Target, the crossover junction endodeoxyribonuclease RusA from Sphingomonadales: MTLTFLTLPISTNQLYRVFQNRSILSARGRSNKDAIAWEARAQHRGKPLAGPLAVEISLFWPDRRKHDIDNLKALLDACTGILWDDDGQIADLHTMKEYDKANPRVEMRVWELS

Starting nanobody, numbered sequentially: QVQLQESGGGLVQPGGSLTLSCAASGYTDSILIMGWFRQAPGKENEGVAAIVGRGGRATYADSVKGRFTISRDNAKDTVYLRMNSLKPEDTAIYYCASLVVDLSTGLPPTYWGQGTQVTVSS

Every structure and reported effect here comes from computer prediction, not measurement.

## Mutant 1: Thr59→Ile

Thr59, in the nanobody's CDR2, rests against target Leu6. With isoleucine there, the design ranks better and becomes the parent. Ile59 keeps Leu6 and also reaches target Glu39 and Gln43, while binder Ala97 picks up target Trp38. A larger, nonpolar branch probably covers the surface around Leu6 more fully than a hydroxyl does.

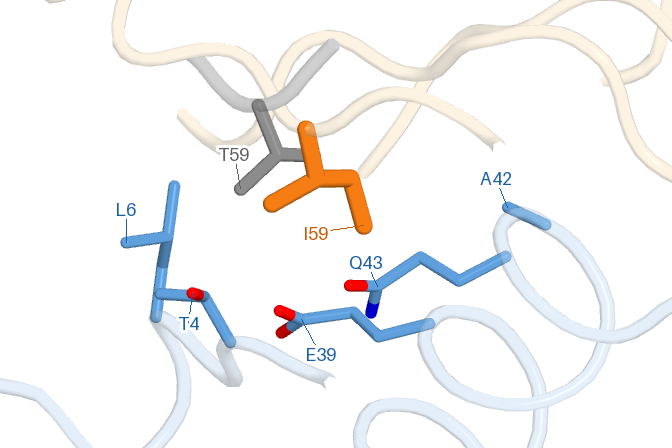
Thr59→Ile beside target Leu6, Glu39 and Gln43, with the old side chain gray, the new one orange and target residues blue. Each close-up shows one of several predicted models, with close polar atoms joined by dashes; the text goes by what most predictions agree on, which may be fewer bonds.

## Mutant 2: Arg57→His

Arg57 in CDR2 lies against target Leu6 and Pro104, and hydrogen-bonds to Asn103 and the Pro104 backbone. The mutant ranks far worse, and no reliable binding pose is predicted. Histidine is shorter and has fewer donors, so it probably cannot cover Leu6 while also bonding to the neighboring loop.

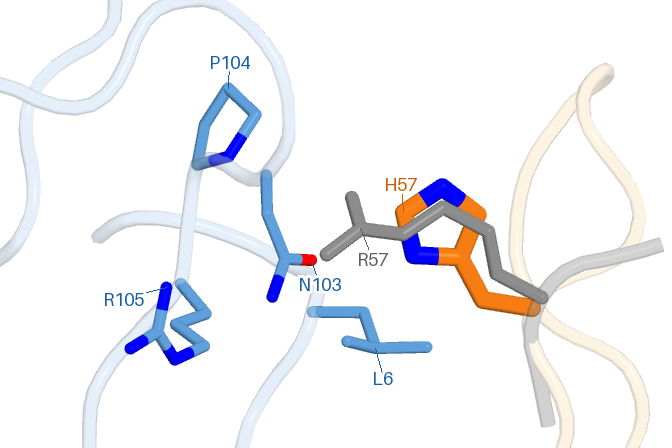
Arg57→His overlaid on the parent's pose, near target Leu6, Asn103 and Pro104.

## Mutant 3: Ile59→Ser

The parent's Ile59 contacts target Leu6, Glu39 and Gln43. Serine ranks far worse and leaves the placement of the nanobody uncertain. It lacks the branch that both threonine and isoleucine carry, which suggests this spot needs some nonpolar bulk.

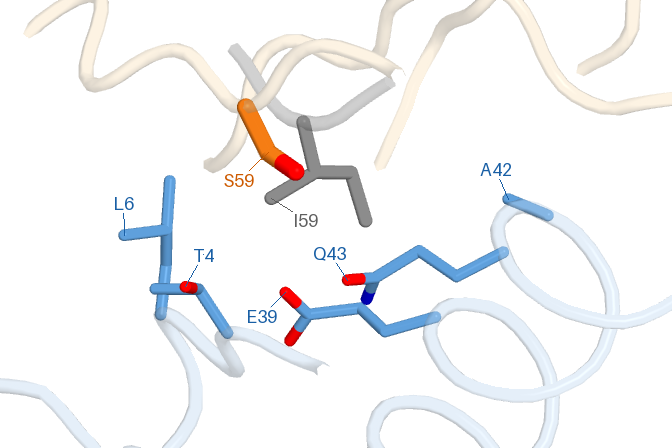
Ile59→Ser with target Thr4, Leu6, Glu39, Ala42 and Gln43.

## Mutant 4: Gly106→Pro

Gly106 in CDR3 only grazes target Ala27 in the parent. This substitution ranks far worse. The Pro106 backbone hydrogen-bonds to target Arg30 and binder Leu103 meets Ala27, but binder Thr110 loses its hydrogen bond to target Trp38. Binder Lys43 also ends up near target Arg45, pairing two positive charges. Proline's rigid ring may reshape the loop enough to disturb distant contacts.

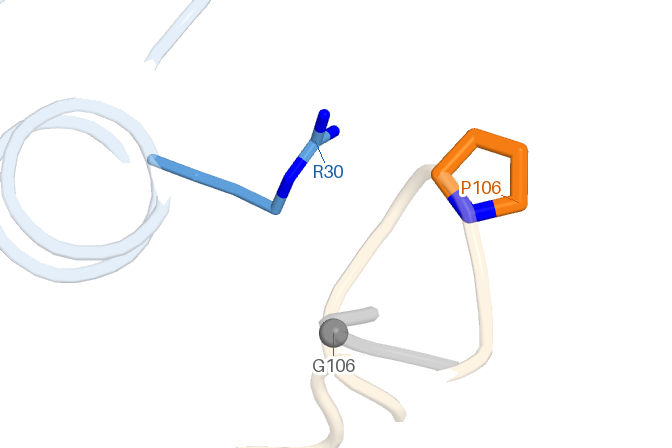
Gly106→Pro near target Arg30, with the parent overlaid on the mutant's pose.

## Mutant 5: Ala58→Phe

Ala58 in CDR2 makes only glancing contact with target Leu6. Phenylalanine ranks far worse, with no dependable model of the complex. Such a light contact explains little, but a large ring could displace the binder's Arg57 and Ile59 on either side.

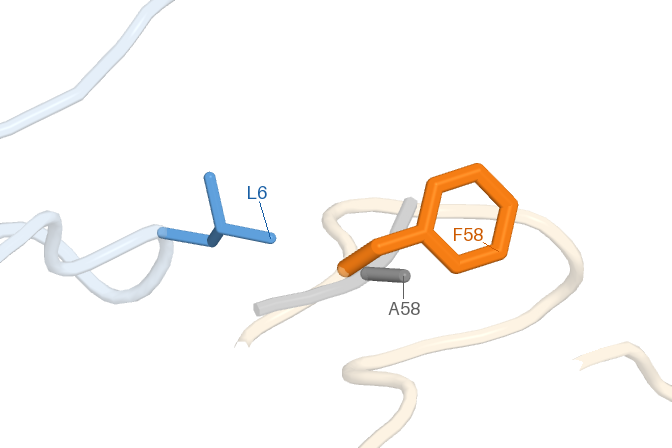
Ala58→Phe overlaid on the parent's pose, next to target Leu6.

## Mutant 6: Val52→Asn

Val52, also in CDR2, sits against target Leu6 and Glu39. The asparagine version ranks far worse and cannot be placed with confidence. Although similar in size, an amide gives up water to lie against a leucine and gets no hydrogen bond from it in return. That is the likely cost here.

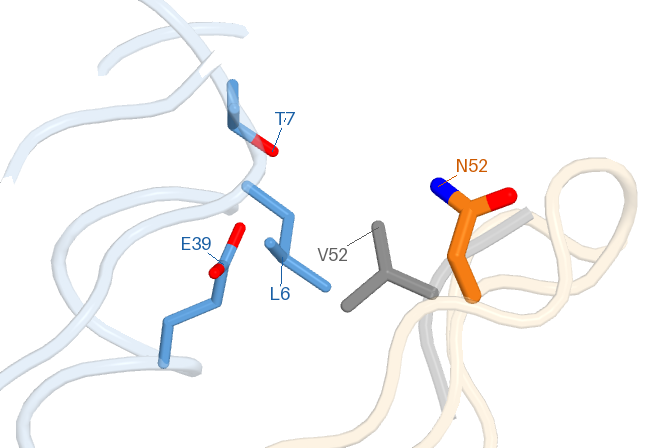
Val52→Asn overlaid on the parent's pose, with target Leu6, Thr7 and Glu39.

## Mutant 7: Gly35→His/Leu99→Phe/Leu107→Tyr

Gly35 in CDR1 brushes target Trp38. In CDR3, Leu99 lies on target Asp34, Ala35 and Trp38, and Leu107 on Arg30. Together the substitutions rank far worse, and no convincing pose emerges. All three add a ring, two of them beside Trp38, so crowding is plausible, though no single one can be blamed.

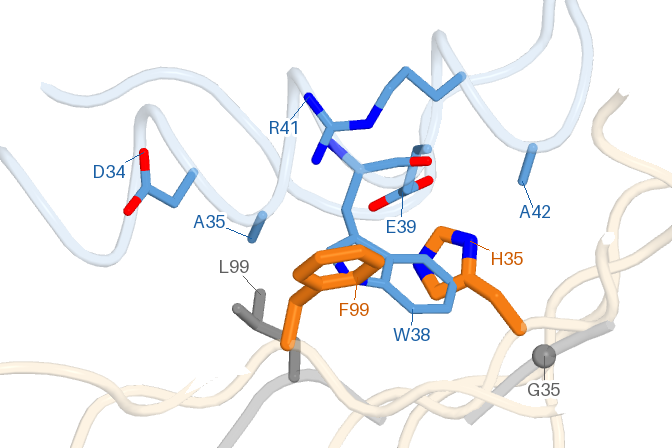
Leu99→Phe and Gly35→His overlaid on the parent's pose, near target Asp34, Ala35 and Trp38.

## Mutant 8: Pro108→Ala

Pro108 in CDR3 touches target Arg30, Ser31 and Asp34. Alanine ranks better, making this the new parent. Ala108 retains only Asp34, and binder Thr105 gains a backbone hydrogen bond to target Arg30. Binder Ala50 slips off target Trp38, and binder Arg38 comes near the like-charged target Arg45. The contacts alone do not explain the gain, but removing the proline ring may let CDR3 settle more comfortably along the helix.

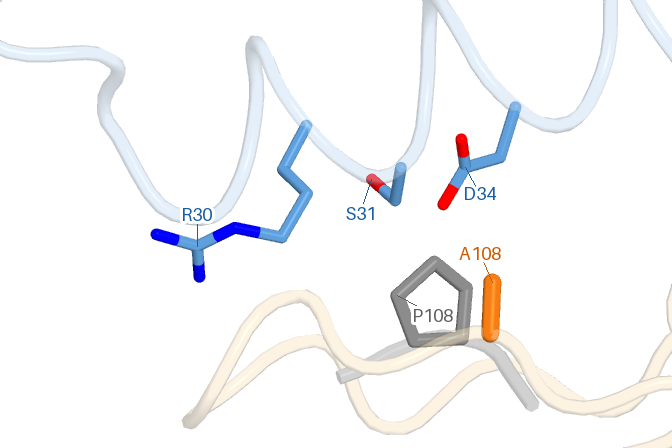
Pro108→Ala beside target Arg30, Ser31 and Asp34.

## Mutant 9: Ser98→Ile

Ser98, at the base of CDR3, is in faint contact with target Trp38. The result ranks far worse than the parent, and Ile98 makes no consistent contact with the target.

The surroundings shift too. Binder Ala97 leaves target Trp38 and Ile59 leaves target Thr4. On the other hand, binder Ala50 regains Trp38, the two arginines separate, and the binder's Gly106 and Ala108 backbones hydrogen-bond to target Ser31 and Asp34, respectively. These mixed changes do not account for the drop. The branched side chain may distort the base of the loop.

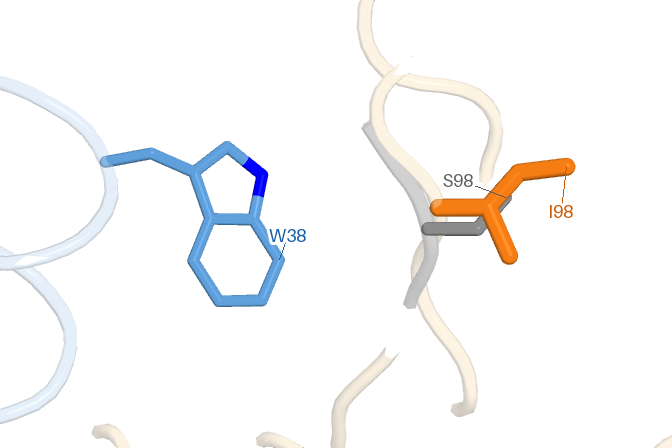
Ser98→Ile near target Trp38.

## Mutant 10: Ile59→Val/Leu99→Met/Ala108→Ser

In the parent, Ile59 contacts target Thr4, Leu6, Glu39 and Gln43, Leu99 contacts Ala35 and Trp38, and Ala108 contacts Asp34. The combination ranks better, and all three substitutions are carried forward.

Val59 keeps every partner except Glu39, Met99 extends to Asp34, and Ser108 adds a hydrogen bond to Asp34. Binder Ala50 returns to target Trp38, binder Arg38 moves away from target Arg45, and Gly106 replaces Thr105 in bonding to target Arg30. A flexible methionine and a hydroxyl facing a carboxylate both make chemical sense, but their contributions cannot be separated from each other or from valine's.

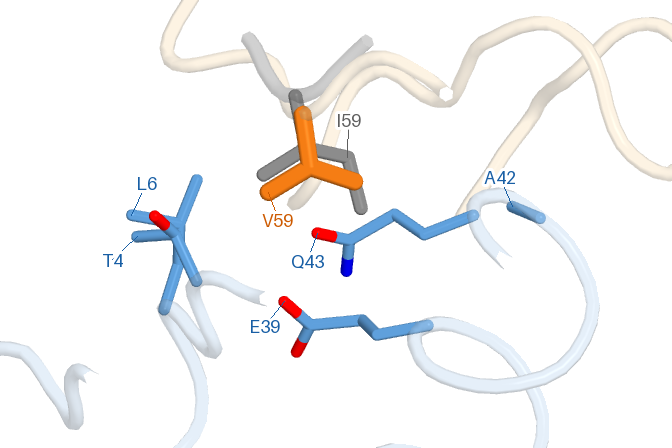
Ile59→Val with target Thr4, Leu6, Glu39, Ala42 and Gln43.

## Mutant 11: Met99→Asn

Met99 stretches across target Asp34, Ala35 and Trp38. With asparagine, the design ranks far worse. Asn99 holds only Trp38, and binder Glu44 loses contact with target Lys47. A short polar side chain probably cannot cover this part of the helix as leucine and methionine do.

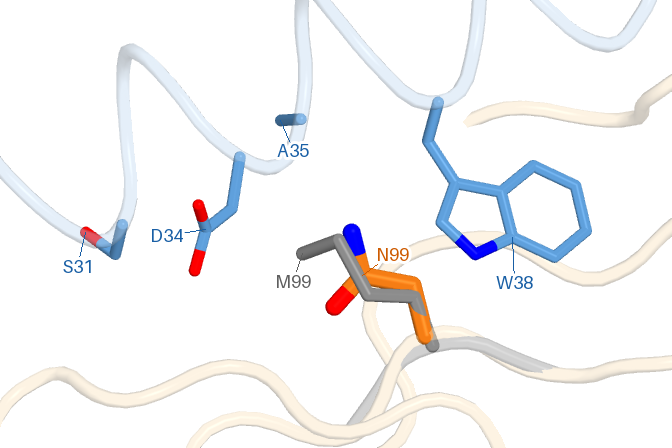
Met99→Asn beside target Ser31, Asp34, Ala35 and Trp38.

## Mutant 12: Leu107→Gln

Leu107 just skims target Arg30. The ranking is essentially unchanged, so the parent stays. Gln107 makes the same marginal contact, suggesting an exposed position that accepts either a nonpolar or a polar side chain of this size.

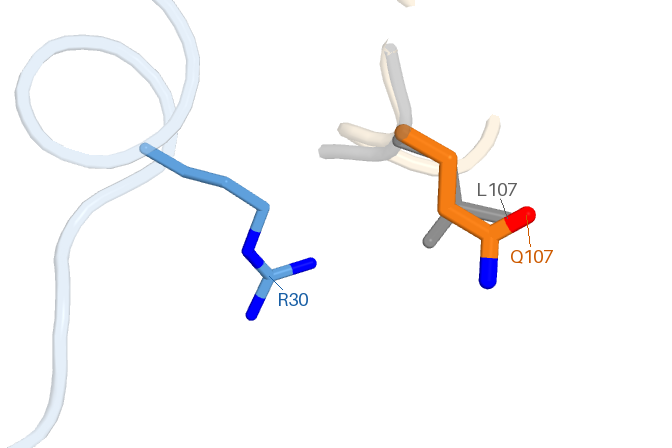
Leu107→Gln near target Arg30.

## Mutant 13: Ser108→Thr

Ser108 sits against target Asp34 and hydrogen-bonds to it. Threonine ranks about the same and is not kept. It preserves that bond and adds contact with target Ser31, while binder Gly106 loses its bond to target Arg30. The shared hydroxyl seems to do the same job, and the other changes may be minor or cancel out.

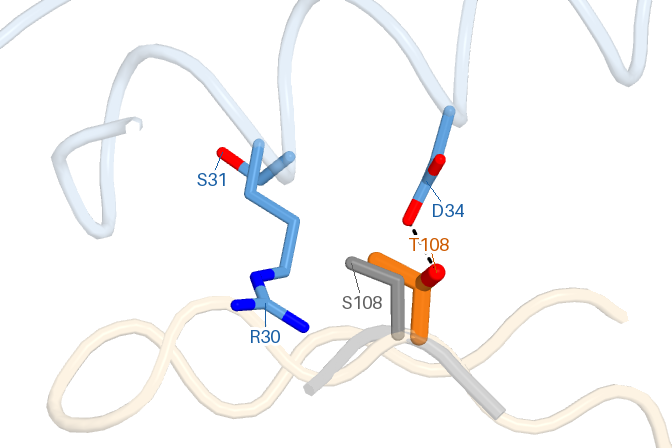
Ser108→Thr with target Arg30, Ser31 and Asp34.

## Mutant 14: Val52→Asn/Arg57→Ile/Met99→Leu

Val52 contacts target Leu6 and Glu39, Arg57 spans Leu6, Asn103 and Pro104, and Met99 covers Asp34, Ala35 and Trp38. This triple ranks far worse, without a trustworthy pose. Leucine served at 99 in earlier parents, so suspicion falls on CDR2. Asn52 was already damaging alone, and the Ile57 side chain cannot make arginine's hydrogen bonds.

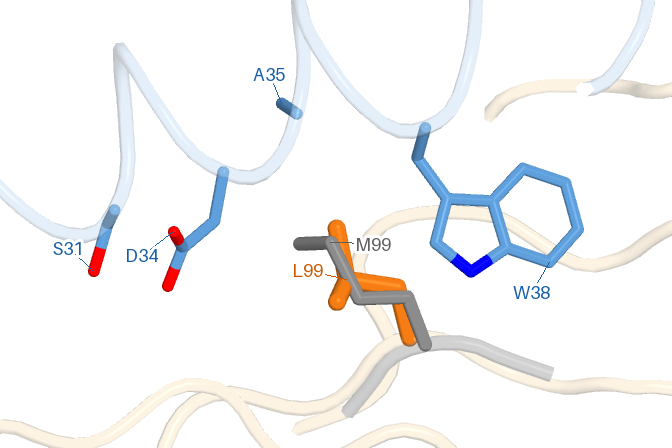
Met99→Leu beside target Ser31, Asp34, Ala35 and Trp38.

## Mutant 15: Thr110→Trp

Thr110 in CDR3 both leans on target Trp38 and hydrogen-bonds to it. Tryptophan ranks far worse, and the prediction settles on no clear arrangement. The substitution removes the hydroxyl and puts a large ring where there may be little room, and either could be responsible.

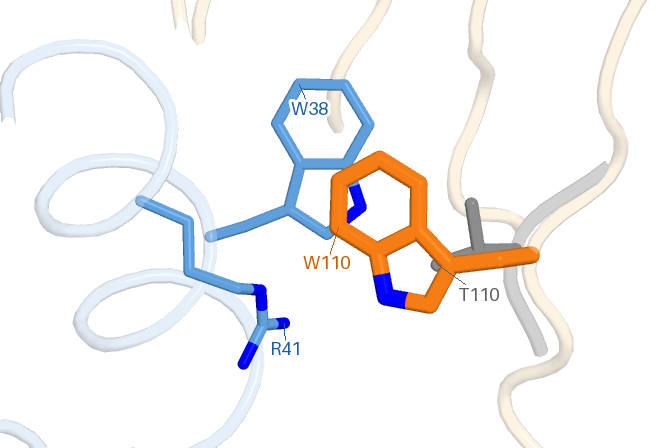
Thr110→Trp overlaid on the parent's pose, near target Trp38 and Arg41.

## Mutant 16: Ala58→Phe/Val101→Thr/Gly106→Leu

Ala58 and Val101 lightly touch target Leu6 and Ser31, respectively, and the Gly106 backbone hydrogen-bonds to target Arg30. The mutant ranks far worse and has no well-defined pose. Phe58 caused a similar drop by itself and could be enough here, so the effects of Thr101 and Leu106 remain unknown.

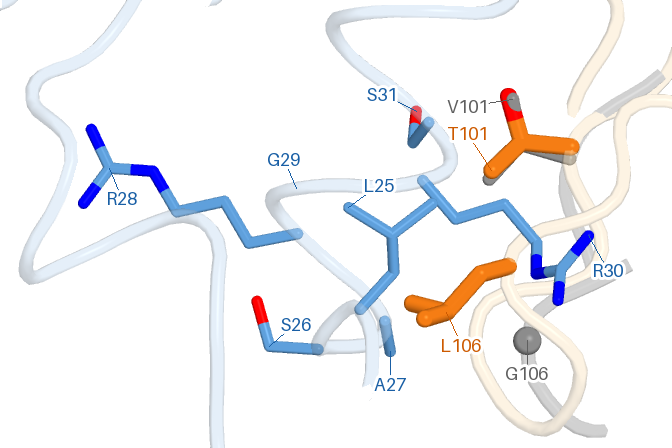
Gly106→Leu and Val101→Thr overlaid on the parent's pose, along target Leu25 to Ser31.

## The resulting design

Mutant 10 is the best overall. It differs from the start by Thr59→Val/Leu99→Met/Pro108→Ser, ranks far better, and has a confidently predicted interface.

Its sequence: QVQLQESGGGLVQPGGSLTLSCAASGYTDSILIMGWFRQAPGKENEGVAAIVGRGGRAVYADSVKGRFTISRDNAKDTVYLRMNSLKPEDTAIYYCASMVVDLSTGLSPTYWGQGTQVTVSS

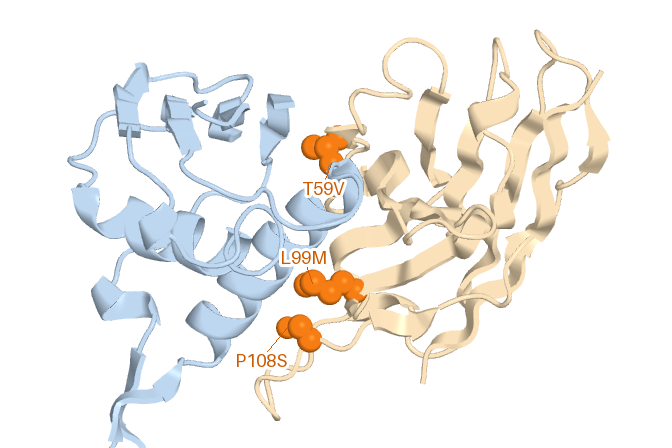
The whole final complex, with the target pale blue, the nanobody pale orange and side chains that differ from the start as orange spheres.

The predictions favor a binder that surrounds target Trp38 with small or nonpolar side chains. Here those are Ile33, Phe37, Ala50, Ala97 and Met99, with Thr110 adding a hydrogen bond. Methionine or leucine suits binder position 99. Nearby, target Asp34 pairs well with a small residue at 108, where alanine ranks above proline and serine and threonine offer a hydrogen bond.

At the second patch, around target Leu6, they favor branched nonpolar residues, with valine at binder position 52 and isoleucine or valine at 59. Binder Arg57 supplies the length and donors to reach target Asn103 and Pro104.

The framework contributes as well, though no mutant tests these contacts directly. Binder Glu46 forms a salt bridge with target Arg45, and the binder's Gly47 and Val48 backbones bond to those of target His44 and Ala42. Binder Asp62 bonds to the backbone of target Thr2.

On the binder, the predictions argue against short polar residues at 52, 59 and 99, histidine at 57, added bulk at 58, 98 and 110, and proline at 106. Position 107 appears more forgiving, accepting glutamine as readily as leucine.